The target is a pentapeptide repeat protein from Actinomycetes: MDSSEARKTLGWTQGLSRSRLTFDGLELTSLAIGHQASLDRCSFIGTDLRQAVLDGMFFRLCNFRGANLRGSSLRYTRFGGCDLRDVDLRDADLTGANLGALNTGRADVGRTDLTGALLSGAFLRDITVLAVRGWRPERAEN

The starting binder is a nanobody (VHH): DVQLVESGGGLVQPGGSLRLSCAASESIVSKYTMAWYRQGPGEQRELVAVIAARGITGYADSVKGRFTISRDNAKNMVYLLMSNLRPEDTAVYYCNRFRFSPWGQGTQVTVSS

Backbone model:
């Protein structure tokens, strides 16, 4: 799937629910997704999502390792059990986002992992971070 | 609750321009991601443009470079400047916030020679 096809898959419908798709390494800058879209076990490894508008999305068990989310809008976005290691979240708006653990019935499954994430300049008001791995709020500036 | 009233549509020739307006009944334009959608005859409603609360914008590929979303927070207004219009842009255009609002009546844009 190329970037044009991915943008069509993700960007045109409200209430979208997709599972087990891969968007790794794609150029998806300024991508906008409809409200209440839900992605389950999708992969965004190394994906360029700078300045994407992803407000209100539900990402369940998705892999964002090394993705570039710099300057993106992620207000009220749910990251349940997501791999966010080494993501670039500098200047991202995470106001009201919920990164808290999913209840999966397993002790070590469902925790979002932010180890190595870049948070300088991120907006973190009202963020939920229950049981998140690698949470370092002191590295996010105002 | 919050009402959104679209206006500015009309009949225009191909290549023409229109500016759509969206008036909000409450001060929501600066707090929420606002969006324009459109629905052509027999088609599903589709996202056209968004403006996030902190000002970044996004566009559907079919309108990128031709349409510009903007807002005036003091007037609680969102705008869609449409230029170089094509017959396939013919649709009812709707303004909405990204999270749960009732749909307004929309404003009809018709592009024909």
């Amino acid at each position: 799937m190329d970037s044009s096809e991915a943008r069509k898959t993700l960007g045109w419908t409200q209430g979208l629910s997709r599972s087990r798709l891969t968007f790794d390494g794609l150029e998806l800058t300024s991508l906008a997704i409809g409200h209440q879209a839900s992605l389950d076990r999708c992969s965004f490894i190394g994906t360029d999502l700078r300045q994407a508008v992803l407000d209100g999305m539900f990402f369940r068990l998705c892999n964002f390792r090394g993705a570039n989310l710099r300057g993106s809008s992620l207000r009220y976005t749910r990251f349940g059990g997501c791999d966010l290691r080494d993501v670039d979240l500098r200047d991202a708006d995470l106001t009201g986002a919920n990164l808290g653990a999913l209840n999966t019935g397993r002790a070590d499954v469902g925790r979002t992992d932010l180890t190595g994430a870049l948070l300088s300049g991120a907006f973190l008001r009202d963020i939920t971070v229950l049981a998140v791995r690698g949470w370092r709020p002191e590295r996010a500036e105002n | 609750d919050v009402q959104l009233v679209e206006s500015g549509g009309g009949l225009v020739q191909p290549g023409g321009s229109l500016r759509l307006s969206c008036a909000a009944s409450e001060s929501i334009v600066s707090k929420y991601t606002m969006a324009w959608y459109r629905q052509g005859p027999g088609e599903q409603r589709e996202l056209v443009a968004v403006i996030a609360a902190r000002g970044i914008t996004g566009y559907a590929d079919s309108v990128k470079g031709r349409f510009t979303i903007s807002r005036d927070n003091a007037k609680n207004m969102v705008y869609l400047l449409m230029s170089n219009l094509r017959p396939e842009d013919t649709a009812v255009y709707y303004c909405n916030r990204f999270r749960f609002s009732p749909w307004g009546q929309g404003t009809q844009v018709t592009v024909s020679s």

The site lies in the target's loops, where H35, V53, Y76 and F123 mix with the charged D55, R75 and D93. Numbering runs sequentially along each chain, with no antibody scheme. All structures and binding outcomes here are computed, and none has been checked by experiment. Each design is built on the best so far, called the reference, which is initially the starting nanobody.

What does T33N+R99T, in CDR1 and CDR3, do?

Result: Predicted binding is weaker. In the reference, T33 hydrogen-bonds to target D55, and R99 lies against target H35 and Y76. The variant cannot be placed reliably, so neither substitution can be singled out.

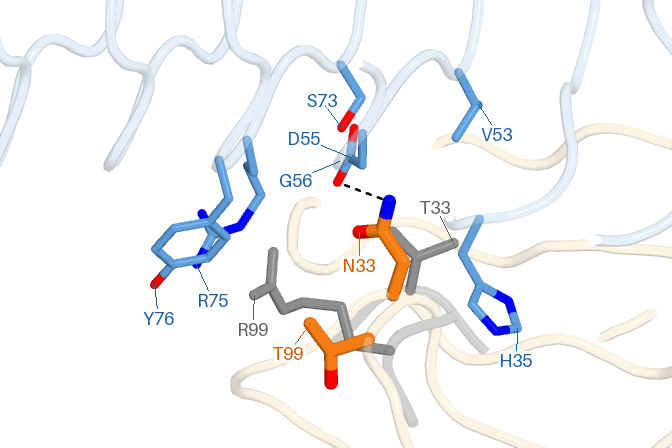
T33N+R99T near target H35, D55 and Y76, with old side chains gray, new ones orange and target residues blue. Throughout, dashed lines are the polar contacts of just the one model drawn; some don't hold up in repeat predictions, and the text doesn't count them.

How does R54K+G58Y, both in CDR2, fare?

Result: The calculation disfavors it. Binder R54 forms a salt bridge with target D93 and touches target F123, while G58 has no lasting partner. Lysine keeps the charge but lacks arginine's flat guanidinium, and tyrosine adds bulk. Either might matter, but no dependable complex emerges.

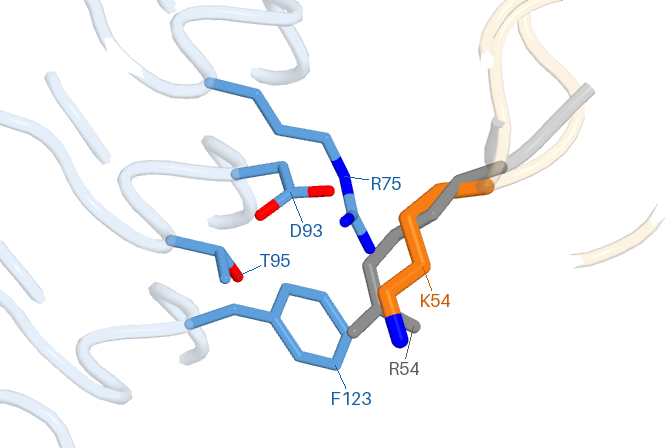
R54K with target R75, D93 and F123.

What about A53R in CDR2?

Result: Predicted affinity decreases. Binder A53 sits against target R75, so arginine plausibly brings crowding and charge repulsion, although the variant's placement is uncertain.

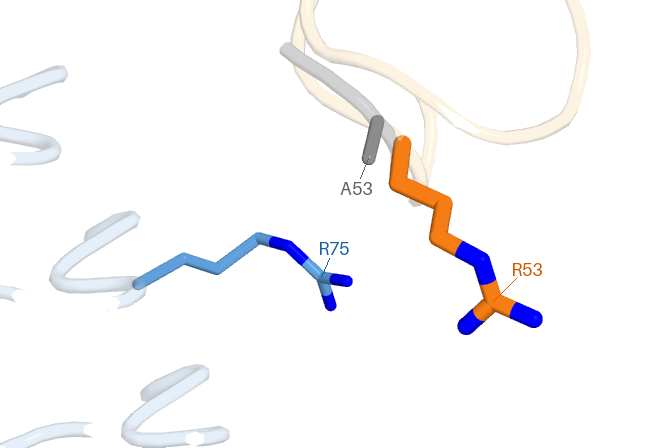
A53R beside target R75.

What follows from R54L+I56S in the same loop?

Result: This is expected to be a weaker binder. Leucine cannot form the salt bridge to target D93, and serine offers little of the nonpolar surface that I56 lays against target Q51 and V53. Without a trustworthy model, both explanations remain inferences.

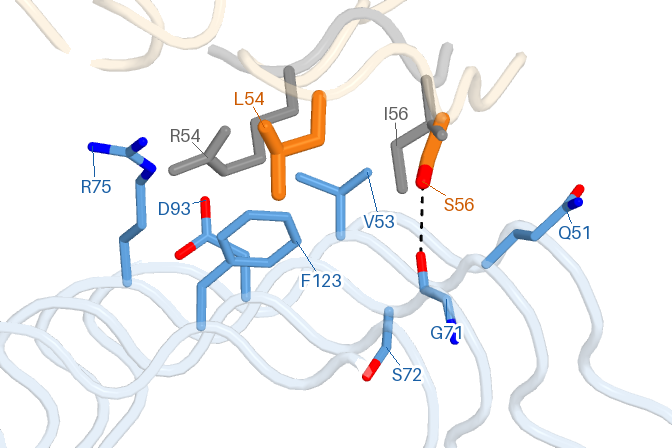
R54L+I56S among target Q51, V53, D93 and F123.

And A53V?

Result: Predicted binding is much stronger, and this design becomes the reference. Like alanine, valine touches target R75, and its extra methyl groups may fit the arginine's hydrocarbon stem more snugly. Elsewhere, framework Q44 and L47 now reach target Q14 and G34, though binder K64 approaches the like-charged target R7.

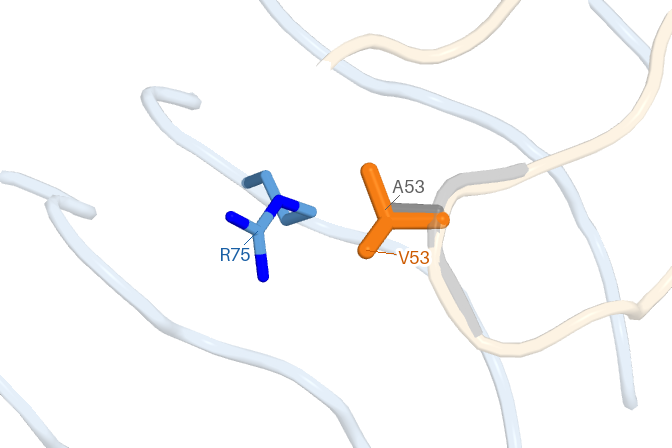
A53V beside target R75.

Turning to CDR3, what does F98L+F100P do?

Result: The pair is expected to reduce affinity. Binder F98 now rests on target I33, V53 and D55, whereas leucine meets H35 instead. Position 100 only grazes target H35 either way. Binder R99 also loses hydrogen bonds to the backbone of target Q36 and D55, suggesting a disturbed loop.

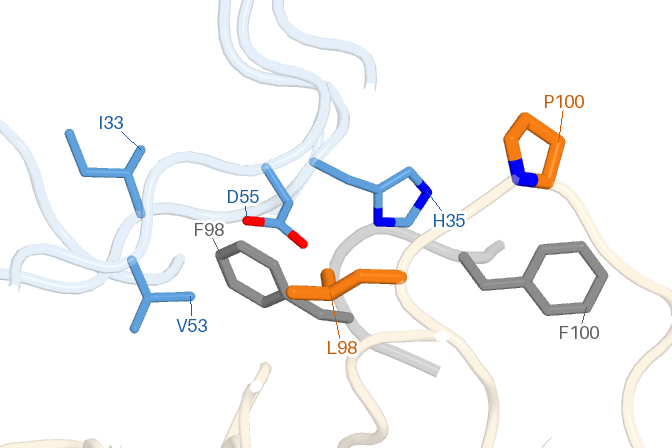
F98L+F100P with target I33, H35, V53 and D55.

How does R99F compare?

Result: Predicted binding is weaker. The reference's arginine hydrogen-bonds to the backbone of target G34, Q36 and D55. Phenylalanine lies against target H35, D55, G56, R75 and Y76 but cannot make those bonds, and framework Y37, Q44 and L47 lose contacts. The new packing apparently fails to compensate.

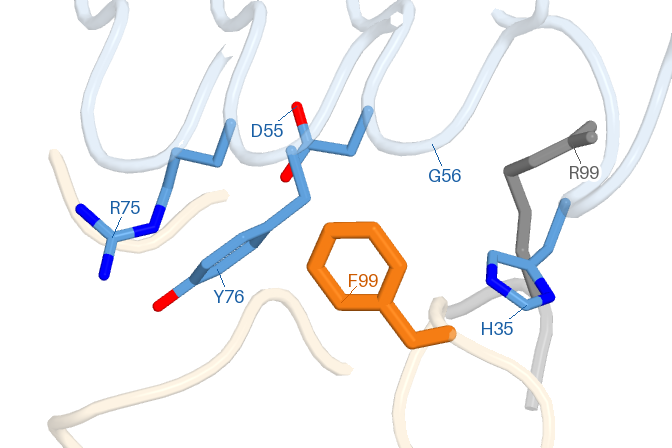
R99F near target H35, D55 and Y76, with the old binder laid onto the new pose.

What happens with G58V+R99P, spanning CDR2 and CDR3?

Result: Predicted affinity increases, and both substitutions enter the reference. Where glycine only brushed target S30, valine rests on target A32. Proline trades arginine's hydrogen bonds for contact with target G56 and Y76. The backbone of binder K31 gains a hydrogen bond to target R75, binder Y32 and F100 settle against target Y76 and H35, and binder K64 leaves target R7. The credit cannot be divided between the substitutions.

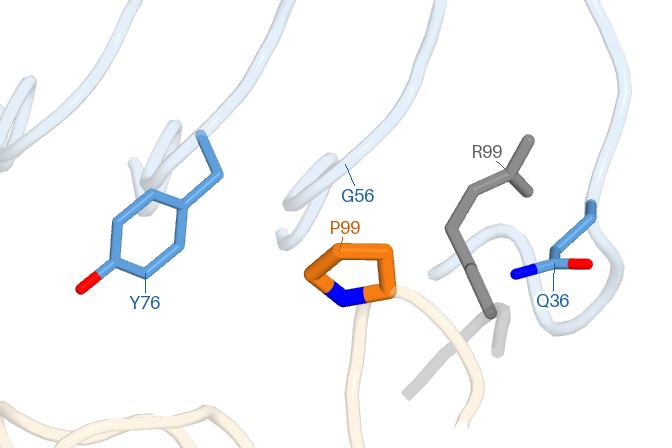
R99P near target Q36, G56 and Y76, with the old binder laid onto the new pose.

Where does Y32D+V53L, in CDR1 and CDR2, lead?

Result: It is strongly disfavored by the calculation. Aspartate gives up the tyrosine's contact with target Y76 and scarcely reaches target R75, which leucine still touches. Lost aromatic packing, an oversized residue at 53, or both could be responsible.

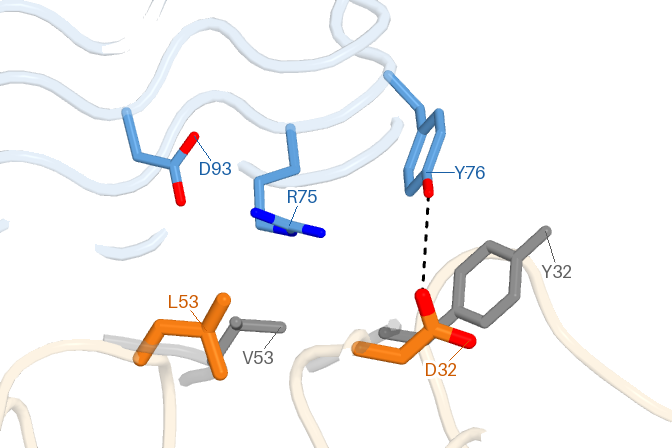
Y32D+V53L with target R75, Y76 and D93.

What does F100P do alone?

Result: Predicted affinity decreases sharply. Both residues contact target H35 and Q36, so the partners do not explain it. Proline may cover them less well or constrain CDR3 unfavorably.

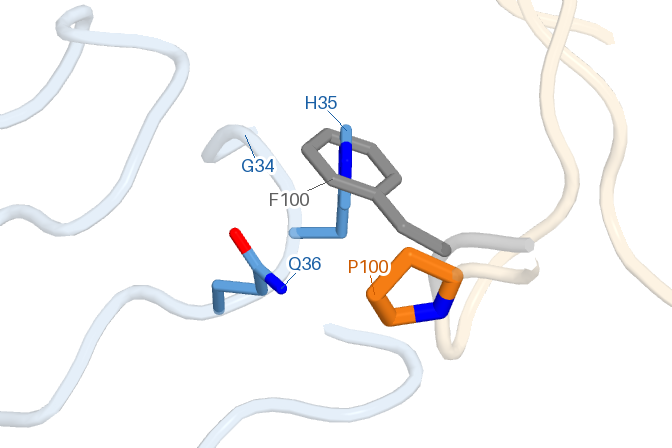
F100P beside target G34, H35 and Q36.

How about Y32F+P99R?

Result: Predicted binding is about the same, and the reference stays. Phenylalanine keeps the contact with target Y76, suggesting that the hydroxyl is dispensable. Arginine leaves target Y76 and hydrogen-bonds to the backbone of target I33 and D55, while binder V50 and F100 lose contact with target V53 and H35. Gains and losses may cancel.

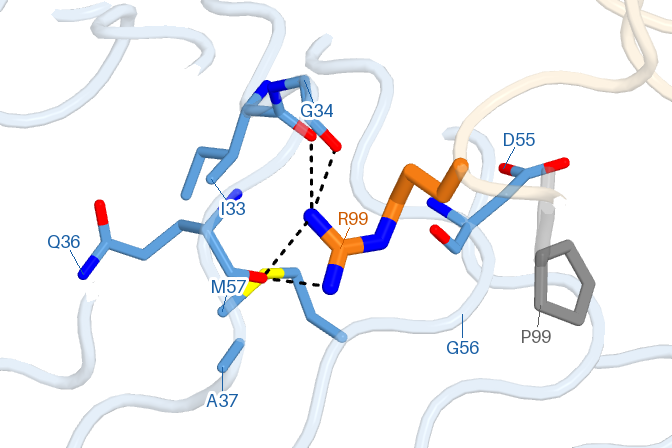
P99R among target I33, G34, D55 and M57.

What is the effect of T33R+F100Y?

Result: This is expected to be a much weaker binder. In the reference, T33 hydrogen-bonds to target D55 and F100 lies against target H35 and Q36. Arginine could be too long despite its complementary charge, but the variant has no reliable placement, and the tyrosine may contribute.

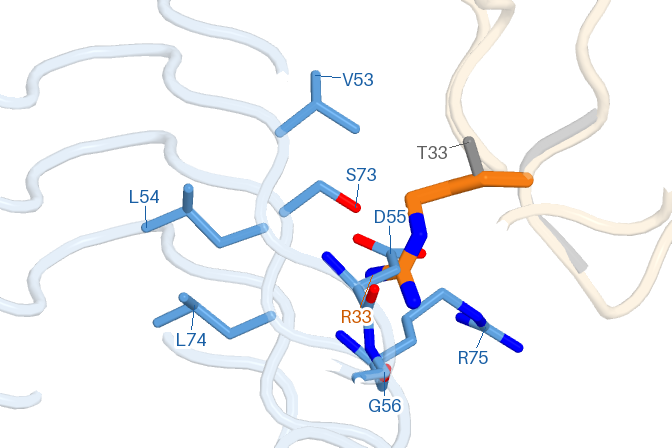
T33R near target V53, D55 and R75, with the variant laid onto the earlier design's pose.

What do two tryptophans, F98W+F100W, bring?

Result: Predicted affinity decreases. W98 adds target I33 and H35 to the partners of F98, and W100 retains target H35 and Q36. Binder A52 replaces V50 against target V53, so the larger rings may shift the fit. Touching more residues need not help.

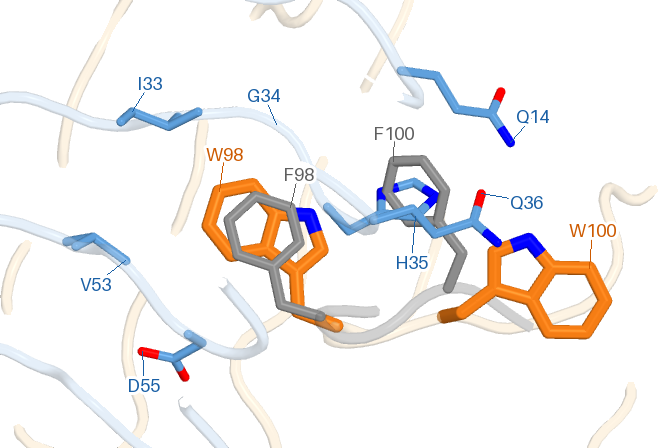
F98W+F100W with target I33, H35, Q36, V53 and D55.

Back in CDR2, what does V53S do?

Result: Predicted binding is much weaker. Serine keeps the contact with target R75 and even adds a hydrogen bond to it. That bond probably repays neither the cost of shedding water nor the loss of valine's nonpolar fit.

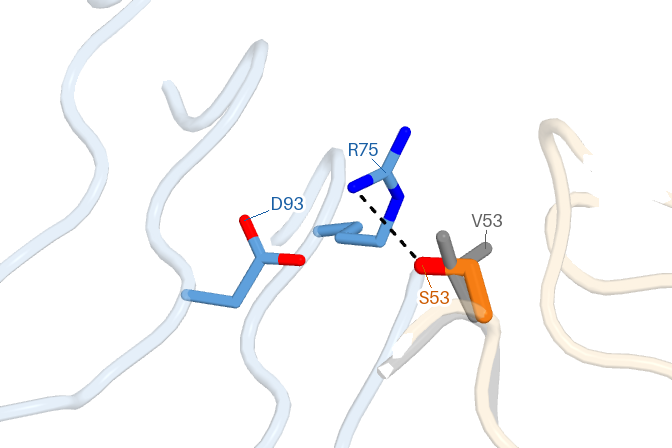
V53S beside target R75 and D93.

How does T57I+F98L, in CDR2 and CDR3, fare?

Result: The calculation favors it, and it becomes the reference. Position 57 has no persistent target partner before or after. Leucine keeps phenylalanine's contacts with target G34 and D55 but drops target V53. These contacts do not explain the gain, and either substitution could supply it.

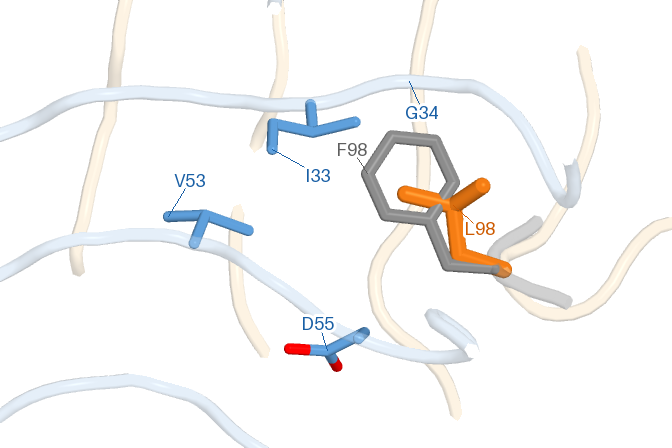
F98L among target I33, G34, V53 and D55.

What comes of R54V+F100S?

Result: The pair is expected to reduce affinity greatly. Valine still touches target D93 but loses the salt bridge and the contact with target F123. Serine keeps target Q36 while releasing G34 and H35. Binder L47 moves from target G34 to W12, and binder P99 and W103 gain contacts with target G56 and Q14, apparently too little to compensate.

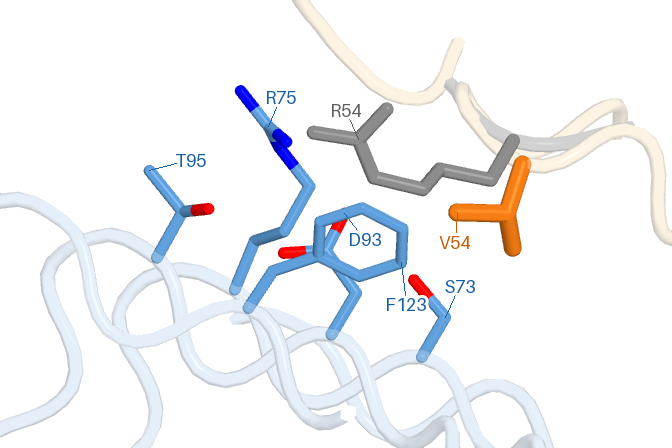
R54V with target R75, D93 and F123.

The best design overall carries A53V+T57I+G58V+F98L+R99P. Its interface is modelled with confidence, and its predicted binding is much stronger than that of the starting nanobody.

Its sequence is: DVQLVESGGGLVQPGGSLRLSCAASESIVSKYTMAWYRQGPGEQRELVAVIAVRGIIVYADSVKGRFTISRDNAKNMVYLLMSNLRPEDTAVYYCNRLPFSPWGQGTQVTVSS

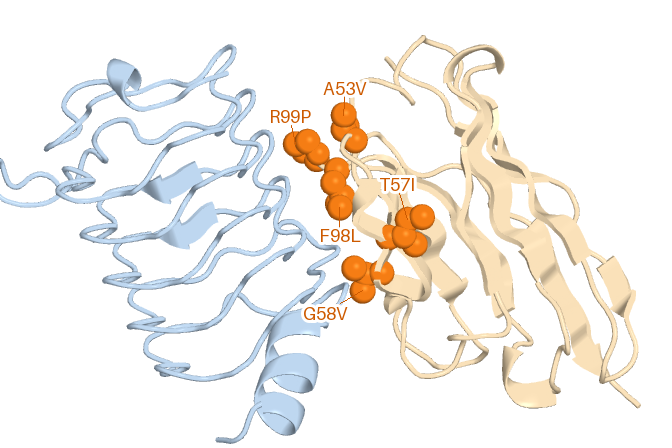
The whole final complex, with the target pale blue, the binder pale orange and side chains that differ from the start as orange spheres.

What, then, does this target want from a binder? The predictions most clearly favor a compact nonpolar valine at binder position 53, against target R75, and phenylalanine over proline at 100, against target G34, H35 and Q36. The favored design also keeps T33 hydrogen-bonded to target D55, R54 paired with target D93, an aromatic residue at 32 against target Y76, and I56 against target Q51 and V53, though these positions are only tested in paired substitutions. Nonpolar I57, V58, L98 and P99 likewise arrive in pairs, and arginine does about as well at 99 when combined with F32.

The predictions disfavor arginine or serine at 53, phenylalanine at 99, proline at 100, and tryptophans at 98 and 100 together, along with every design that replaces T33 or R54. Overall, they favor nonpolar side chains of fitting size around the existing polar contacts, and an extra hydrogen bond or a larger ring is no guarantee of stronger predicted binding.